Researcher: The target is a FAS1 domain-containing protein.

Target sequence: MSTPVPEQMDIVETAVADGRFTTLVAAIQAADLATTLSGPGPFTVFAPTDDAFNKLPEGTVETLLQDPEGQLSQILLYHVVPGKLMASDVVQQTSLTTVQGEPLTITVQNQTVMVDGAMVIITDIETKNGVIHVIDSVMIPPA

Starting minibinder: SEARRRRIVRRYADAAARLFGPGSLKGRIARRLIIAEYERLKDDPDYRRRFLAWLRGEFRRAGVDRARAERFLARLDRFLRQ

Here is the predicted structure of the unmutated complex.
């Protein structure tokens, strides 16, 4: 009998452990979504790095965190797609319906996957309850 | 028929969202998952059990009336087992 393998982490645990997503984790916690996104899912999360958040105008993150149930929530849910979509699944689509409601537009440029204009820099980080794709900018849902 | 079952699934998904309350983020997530994962909820008893337990926990953490949450979960479970 092989020894038990430690259980894989979920999406939220993975983002915490990575260390590049401290703003994203703070946003999830402020919106009270940590237990929700730790469920069986599955979820596909397009995760902006802290560097991605730093591209936003000065003060934007602070303003969003002051109203976590408003615009922050809309932005967060725009990064979440129901289902487990590996990069190979993502590139088969021209759009993906987000939990927020507005679709993400998918394009591929020079073998680089673009999601709503954000560059996917790391794909296919598999988790217990889904998959993370790392993006280089924050996606903002249309009005 | 399959079209009819899909319409029923959407009604259950909408009902879950209404229990969480208008504008609820948890409600939006639950609604989307019920719709997207319907076939697995129907065909995989272990996934169904974990999903319903998670949803019960989310209703409790959101302050949804326990009796209403339990009646909804029982009806959803019966539908999924058909």
């Amino acid at each position: 009998m092989s020894t038990p393998v430690p259980e894989q982490m979920d999406i939220v645990e993975t983002a915490v452990a990575d260390g590049r997503f401290t703003t994203l984790v703070a946003a999830i916690q402020a919106a009270d979504l940590a237990t929700t996104l730790s469920g069986p899912g599955p979820f596909t999360v397009f995760a902006p790095t802290d560097d991605a958040f730093n591209k936003l105008p000065e003060g934007t993150v602070e303003t969003l965190l002051q109203d976590p149930e408003g615009q922050l929530s809309q932005i967060l849910l725009y990064h979440v797609v129901p289902g487990k979509l590996m990069a190979s699944d993502v590139v088969q689509q021209t759009s993906l319906t987000t939990v927020q409601g507005e679709p993400l537009t998918i394009t591929v440029q020079n073998q680089t996957v673009m999601v709503d204009g954000a560059m996917v820099i790391i794909t296919d980080i598999e988790t217990k309850n889904g998959v993370i794709h790392v993006i280089d900018s924050v996606m903002i849902p249309p009005a | 028929s399959e079209a009819r079952r899909r319409r029923i699934v959407r009604r259950y998904a909408d009902a879950a969202a209404r229990l969480f309350g208008p504008g609820s983020l948890k409600g939006r997530i639950a609604r989307r998952l019920i719709i997207a994962e319907y076939e697995r909820l129907k065909d995989d008893p272990d996934y169904r059990r974990r999903f319903l337990a998670w949803l019960r926990g989310e209703f409790r953490r959101a302050g949804v009336d326990r009796a209403r949450a339990e009646r909804f979960l029982a009806r959803l479970d019966r539908f999924l087992r058909q």

Modeller: All structures and binding effects here are computed predictions, not measurements.

Researcher: The first variant is R28->F/R32->F/W54->T. Binder R28 hydrogen-bonds to target Q74, R32 rests on target P82 and V99, and W54 covers target T36, G39 and P40 while bonding to the T35 backbone. Which is predicted to bind more strongly, variant or start?

Modeller: The start, by far, so it remains the current lead. The variant has no reliable placement on the target. Losing the broad tryptophan ring may hurt, but the substitutions cannot be judged separately.

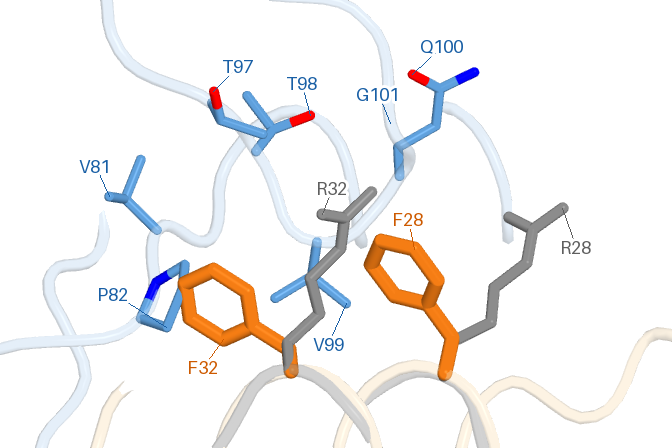
Binder R32->F and R28->F overlaid on the earlier pose near target P82 and V99, with old side chains gray, new ones orange and target residues blue. The close-ups each come from a single predicted structure, whose polar contacts are dashed; the text goes by what most predictions agree on, which may be fewer bonds.

Researcher: R32->I/E37->F/W54->L changes two of those positions again, plus binder E37, which lies against target P42. Is it a weaker or stronger partner in the predictions?

Modeller: Weaker. Binder F37 spreads over target G41, P42 and P82, but I32 retains only target V99, and L54 only target P40. Nearby packing thins too. Leucine cannot supply tryptophan's hydrogen bond, which may contribute.

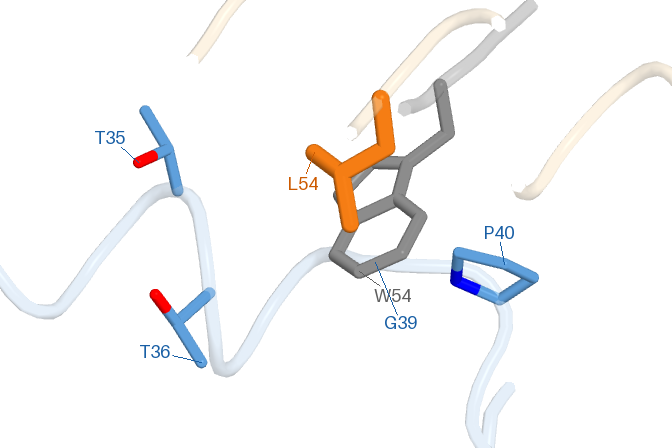
Binder W54->L beside target T35, T36, G39 and P40.

Researcher: What does E37->S alone, shortening the side chain next to target P42, do to binding?

Modeller: Predicted binding is about unchanged, and the current lead stays. Serine only grazes target G41, while binder I29 and L33 lose target F43 and G41, respectively. The glutamate apparently contributes little.

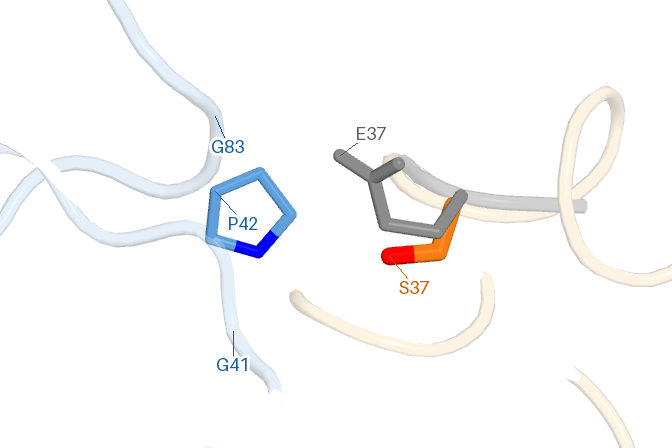
Binder E37->S near target G41, P42 and G83.

Researcher: E37->K reverses the charge beside target P42. Is it expected to enhance affinity, reduce it or be neutral?

Modeller: It sharply reduces predicted affinity, and no convincing pose emerges. Since serine is tolerated, the trouble probably lies in adding a long, positive side chain rather than in removing the acid.

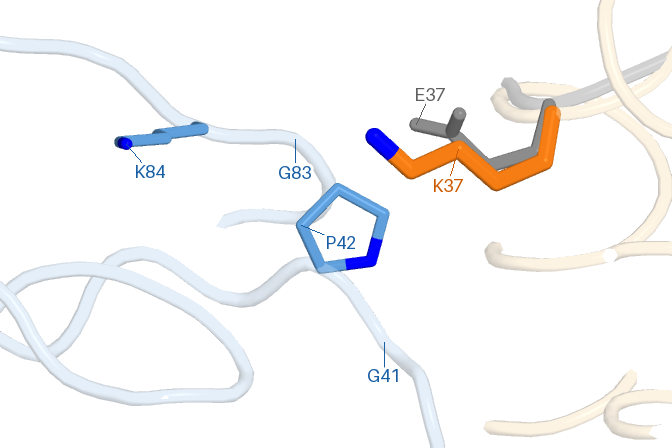
Binder E37->K overlaid on the earlier pose near target P42, G83 and K84.

Researcher: R32->Q removes the charge from the binder residue on target P82 and V99. Is that a predicted improvement or a liability?

Modeller: It improves modelled binding and becomes the current lead. Glutamine touches the same residues, so the contacts don't explain the gain. A neutral amide may sit more comfortably against these nonpolar side chains.

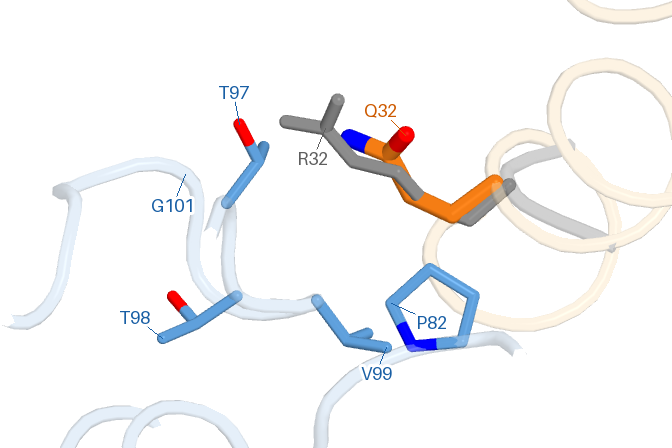
Binder R32->Q beside target P82, V99 and G101.

Researcher: In this lead, binder R28 lies along target V99 and Q100, hydrogen-bonding to Q74 and the Q100 backbone. Weaker or stronger with R28->H?

Modeller: Weaker, by prediction. Histidine contacts target V99 and bonds to its backbone, but the arginine's hydrogen bonds disappear, as does the one from binder K26 to the target D32 backbone. Histidine may lack the necessary reach.

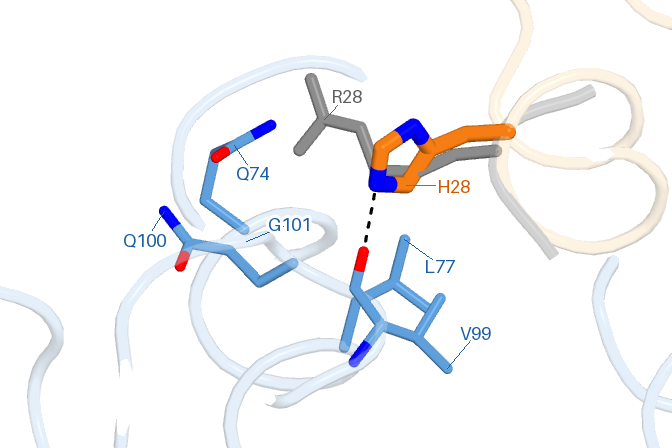
Binder R28->H near target Q74, V99 and Q100.

Researcher: Next is K26->H/L33->N/R61->L. Binder K26 hydrogen-bonds to target T36 and the D32 backbone, binder L33 meets target G41 and F43, and R61 leans on target T35. How does it rank against the current lead?

Modeller: The lead is predicted to bind far more strongly, and the variant's position is uncertain. Putting polar asparagine against target F43 and removing the lysine are both plausible costs, though neither is isolated.

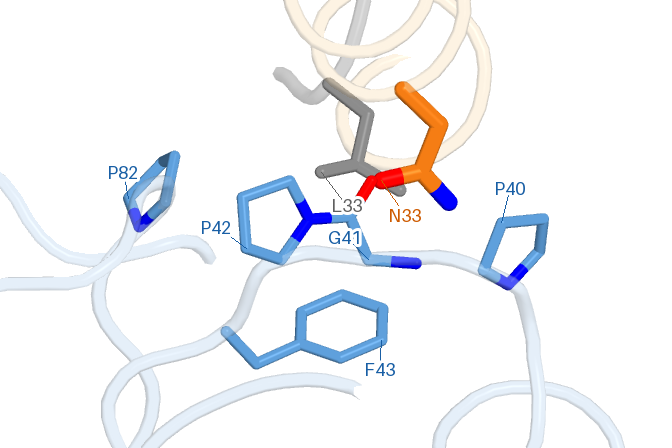
Binder L33->N near target G41, F43 and P82.

Researcher: E37->F now comes alone, replacing the glutamate against target P42. Does that make a weaker or stronger predicted partner?

Modeller: Much stronger, and it joins R32->Q in the current lead. The ring spans target G41, P42, P82 and G83. Prolines and exposed glycine backbone probably offer a good bed for a flat aromatic group. Elsewhere, binder K26 switches its hydrogen bond from target T36 to T35, binder L25 loses target L33, and R28 loses its bond to target Q100. The earlier triple containing F37 therefore probably suffers from its other substitutions.

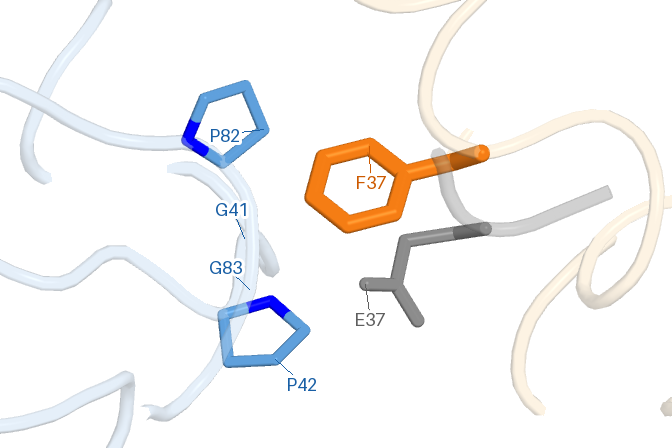
Binder E37->F beside target G41, P42, P82 and G83.

Researcher: R28->Q/Q32->W/F37->S replaces that ring and two binder residues now making only glancing contact, R28 with target Q74 and Q32 with target V99 and G101. What happens to binding?

Modeller: Predicted binding becomes far weaker, with no dependable pose. Serine cannot cover the surface that phenylalanine does, a likely cost, although the other substitutions may share the blame.

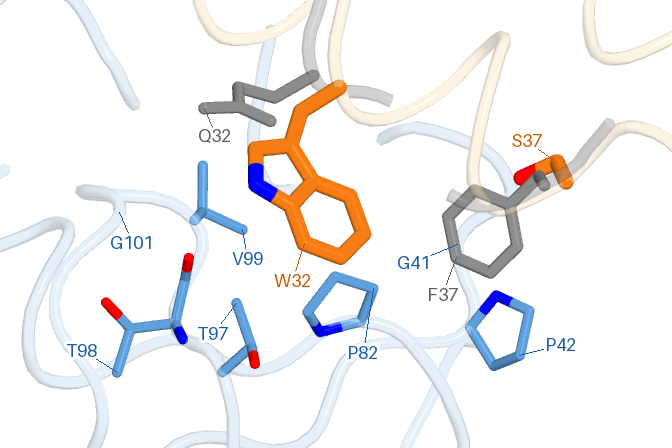
Binder Q32->W and F37->S near target P42, P82 and V99.

Researcher: A36->G removes the binder methyl group resting on target P82. How is its effect on affinity classed?

Modeller: As affinity-reducing, in the predictions. Glycine makes no lasting target contact, although binder L33 picks up target V99. Both the missing methyl and glycine's tendency to destabilize helices could matter.

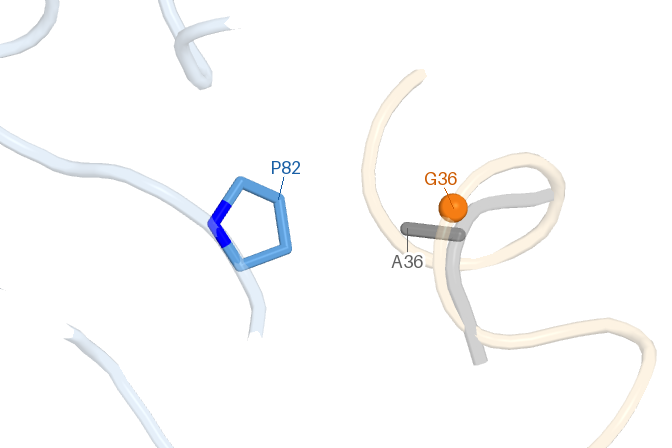
Binder A36->G beside target P82.

Researcher: F37->M puts a flexible chain in place of the ring on the target's proline and glycine patch. Does it help or hurt?

Modeller: It hurts predicted binding. Methionine holds only target P42, binder Y47 loses target P40, and hydrogen bonds from binder K26 and R28 rearrange. Being hydrophobic seems insufficient here without the ring's broad face.

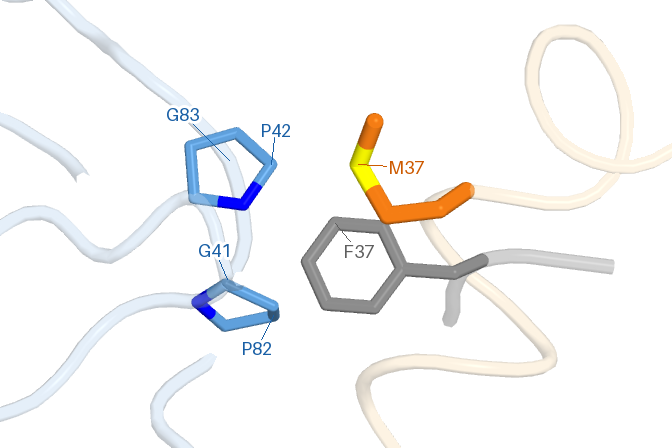
Binder F37->M near target G41, P42, P82 and G83.

Researcher: Binder L33 sits against target F43. Weaker or stronger with L33->F?

Modeller: Far weaker, as computed. The new ring reaches target G41, F43 and P82, and binder K26, W54 and E58 gain contact with target T36. However, binder A36 loses target P82, Y47 loses its packing on target G41, and K26 its bond to target D32. The larger side chain may crowd its neighbors, so added contacts need not mean a better fit.

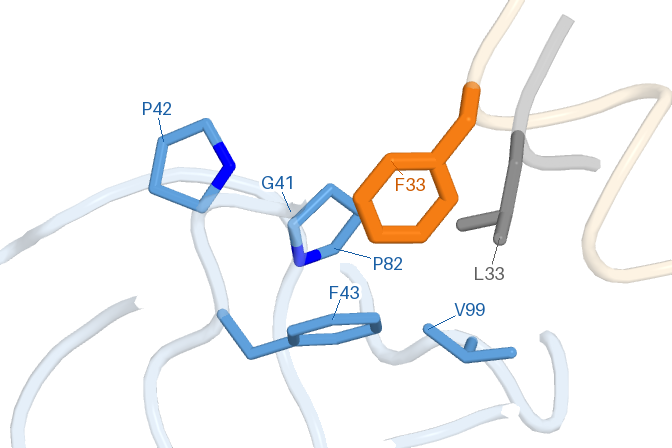
Binder L33->F among target G41, F43 and P82.

Researcher: L33->R/F37->Y/R50->H alters the binder leucine on target F43, the ring on target P42 and P82, and an arginine that skims target P40. Which should bind more strongly, this or the current lead?

Modeller: The lead, by a wide predicted margin. The variant cannot be placed with confidence. A charge against target F43 is a reasonable suspect, and tyrosine's own effect remains unknown.

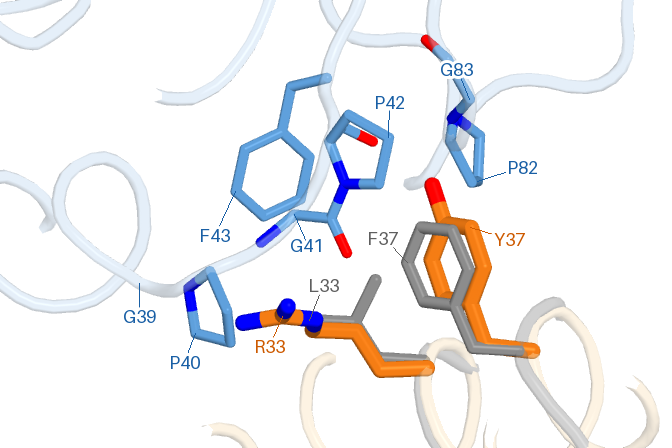
Binder F37->Y and L33->R overlaid on the earlier pose near target P42, F43 and P82.

Researcher: I29->V/L33->W/Y47->W also changes that leucine. Binder I29 contacts target T36, L77 and V99, while Y47 lies over target P40 and G41 and bonds to the G41 backbone. Is this a weaker or stronger partner?

Modeller: A much weaker one in the predictions, without a trustworthy pose. Tryptophan may be too bulky at binder position 33, as phenylalanine seems to be. Shortening I29 and removing the Y47 hydroxyl could also cost something.

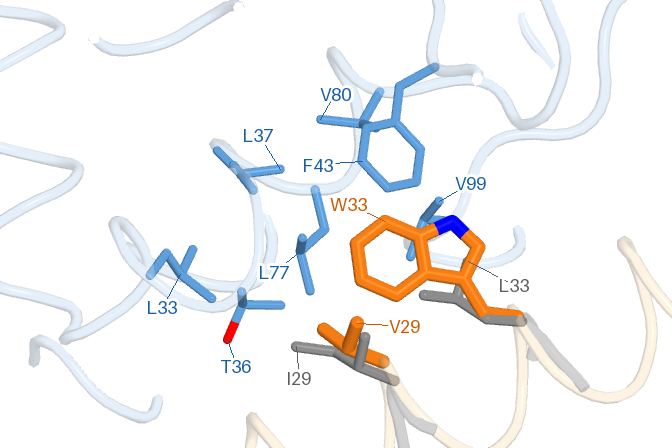
Binder I29->V and L33->W near target T36, F43, L77 and V99.

Researcher: Binder R40 just brushes target P42. What consequence does R40->V have?

Modeller: Essentially none for predicted binding, so it is not carried forward. Valine has no persistent contact with the target, suggesting that the arginine's light touch is dispensable.

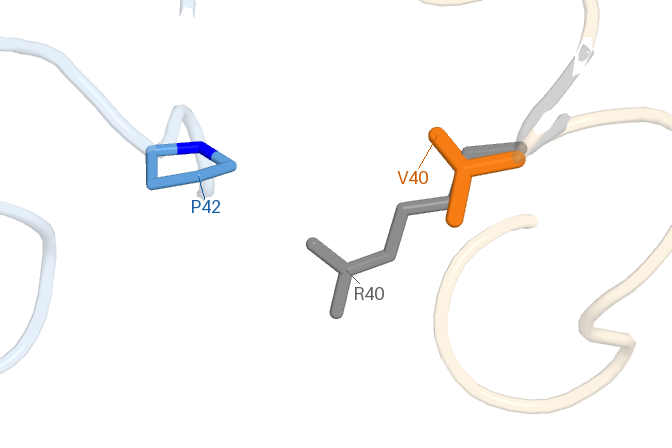
Binder R40->V near target P42.

Researcher: R40->L/L41->A/R71->A changes that same arginine, along with binder L41 and R71, neither of which steadily touches the target. Is it predicted to be affinity-enhancing, reducing or neutral?

Modeller: Affinity-enhancing, and all three substitutions enter the current lead. Binder L40 still only brushes target P42, and neither alanine engages the target, so contacts don't account for the predicted gain. An effect on the binder's own helices is possible, but no single substitution can take credit.

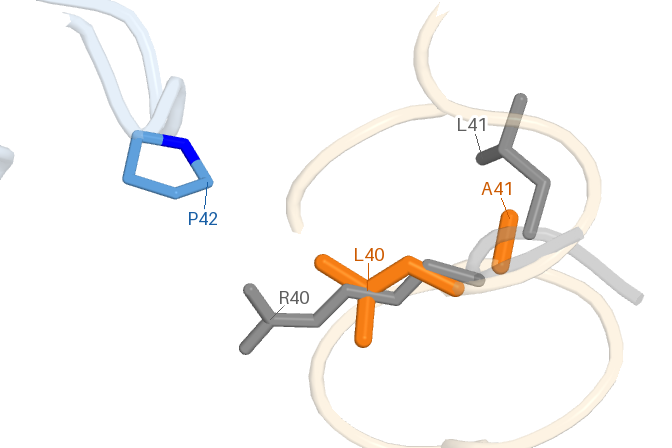
Binder R40->L and L41->A near target P42.

Researcher: F37->L swaps the ring over target G41, P42, P82 and G83 for a branched side chain. Improvement or liability?

Modeller: A predicted liability. Leucine keeps only target P82. Binder L33 gains target P82, and L40 and Y47 settle against target P42, while F51 loses target P40. As with methionine, a nonaromatic side chain seems unable to cover the patch as well.

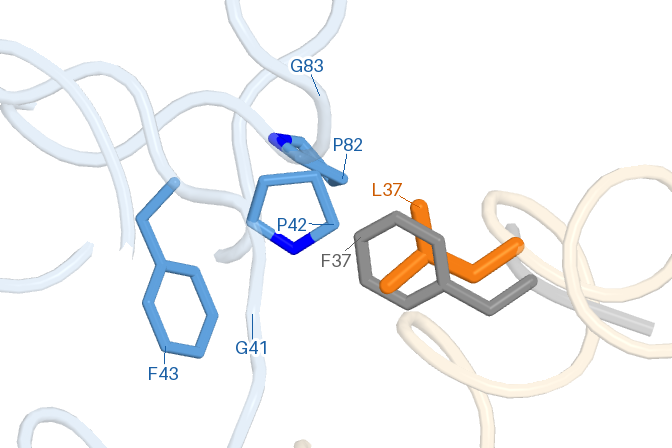
Binder F37->L beside target G41, P42, P82 and G83.

Researcher: Which design is best overall?

Modeller: The one carrying R32->Q/E37->F/R40->L/L41->A/R71->A. It is predicted to bind far better than the start, with a confidently modelled interface.

Final sequence: SEARRRRIVRRYADAAARLFGPGSLKGRIARQLIIAFYELAKDDPDYRRRFLAWLRGEFRRAGVDRARAEAFLARLDRFLRQ

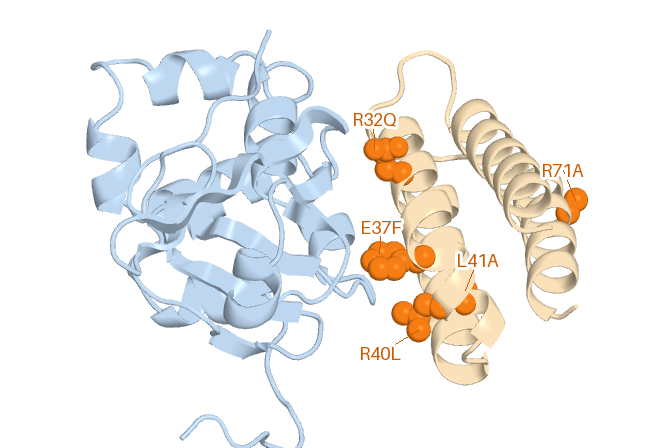
The final complex, with the target pale blue, the binder pale orange and side chains that differ from the start as orange spheres.

Researcher: What does this target want from a binder?

Modeller: The predictions favor a closely fitted nonpolar face on the binder's second helix. Phenylalanine at 37 covers target G41, P42, P82 and G83, alanine at 36 meets target P82, leucine at 33 sits on target F43, and isoleucine at 29 contacts target T36, L77 and V99. Glutamine is preferred to arginine at binder position 32, and L40, A41 and A71 are favored as a set.

On the third helix, the binder's aromatic Y47, F51 and W54 gather around the target loop at P40. Hydrogen bonds link binder K26 to target D32 and T35, Y47 to target G41, and W54 and E58 to target T35. None of these binder residues, nor I29, is varied alone, so their individual importance is inferred.

The predictions argue against extra bulk at binder position 33, and probably against polarity or charge there. They also disfavor glycine at 36, histidine at 28, lysine at 37, and trading the F37 ring for methionine or leucine.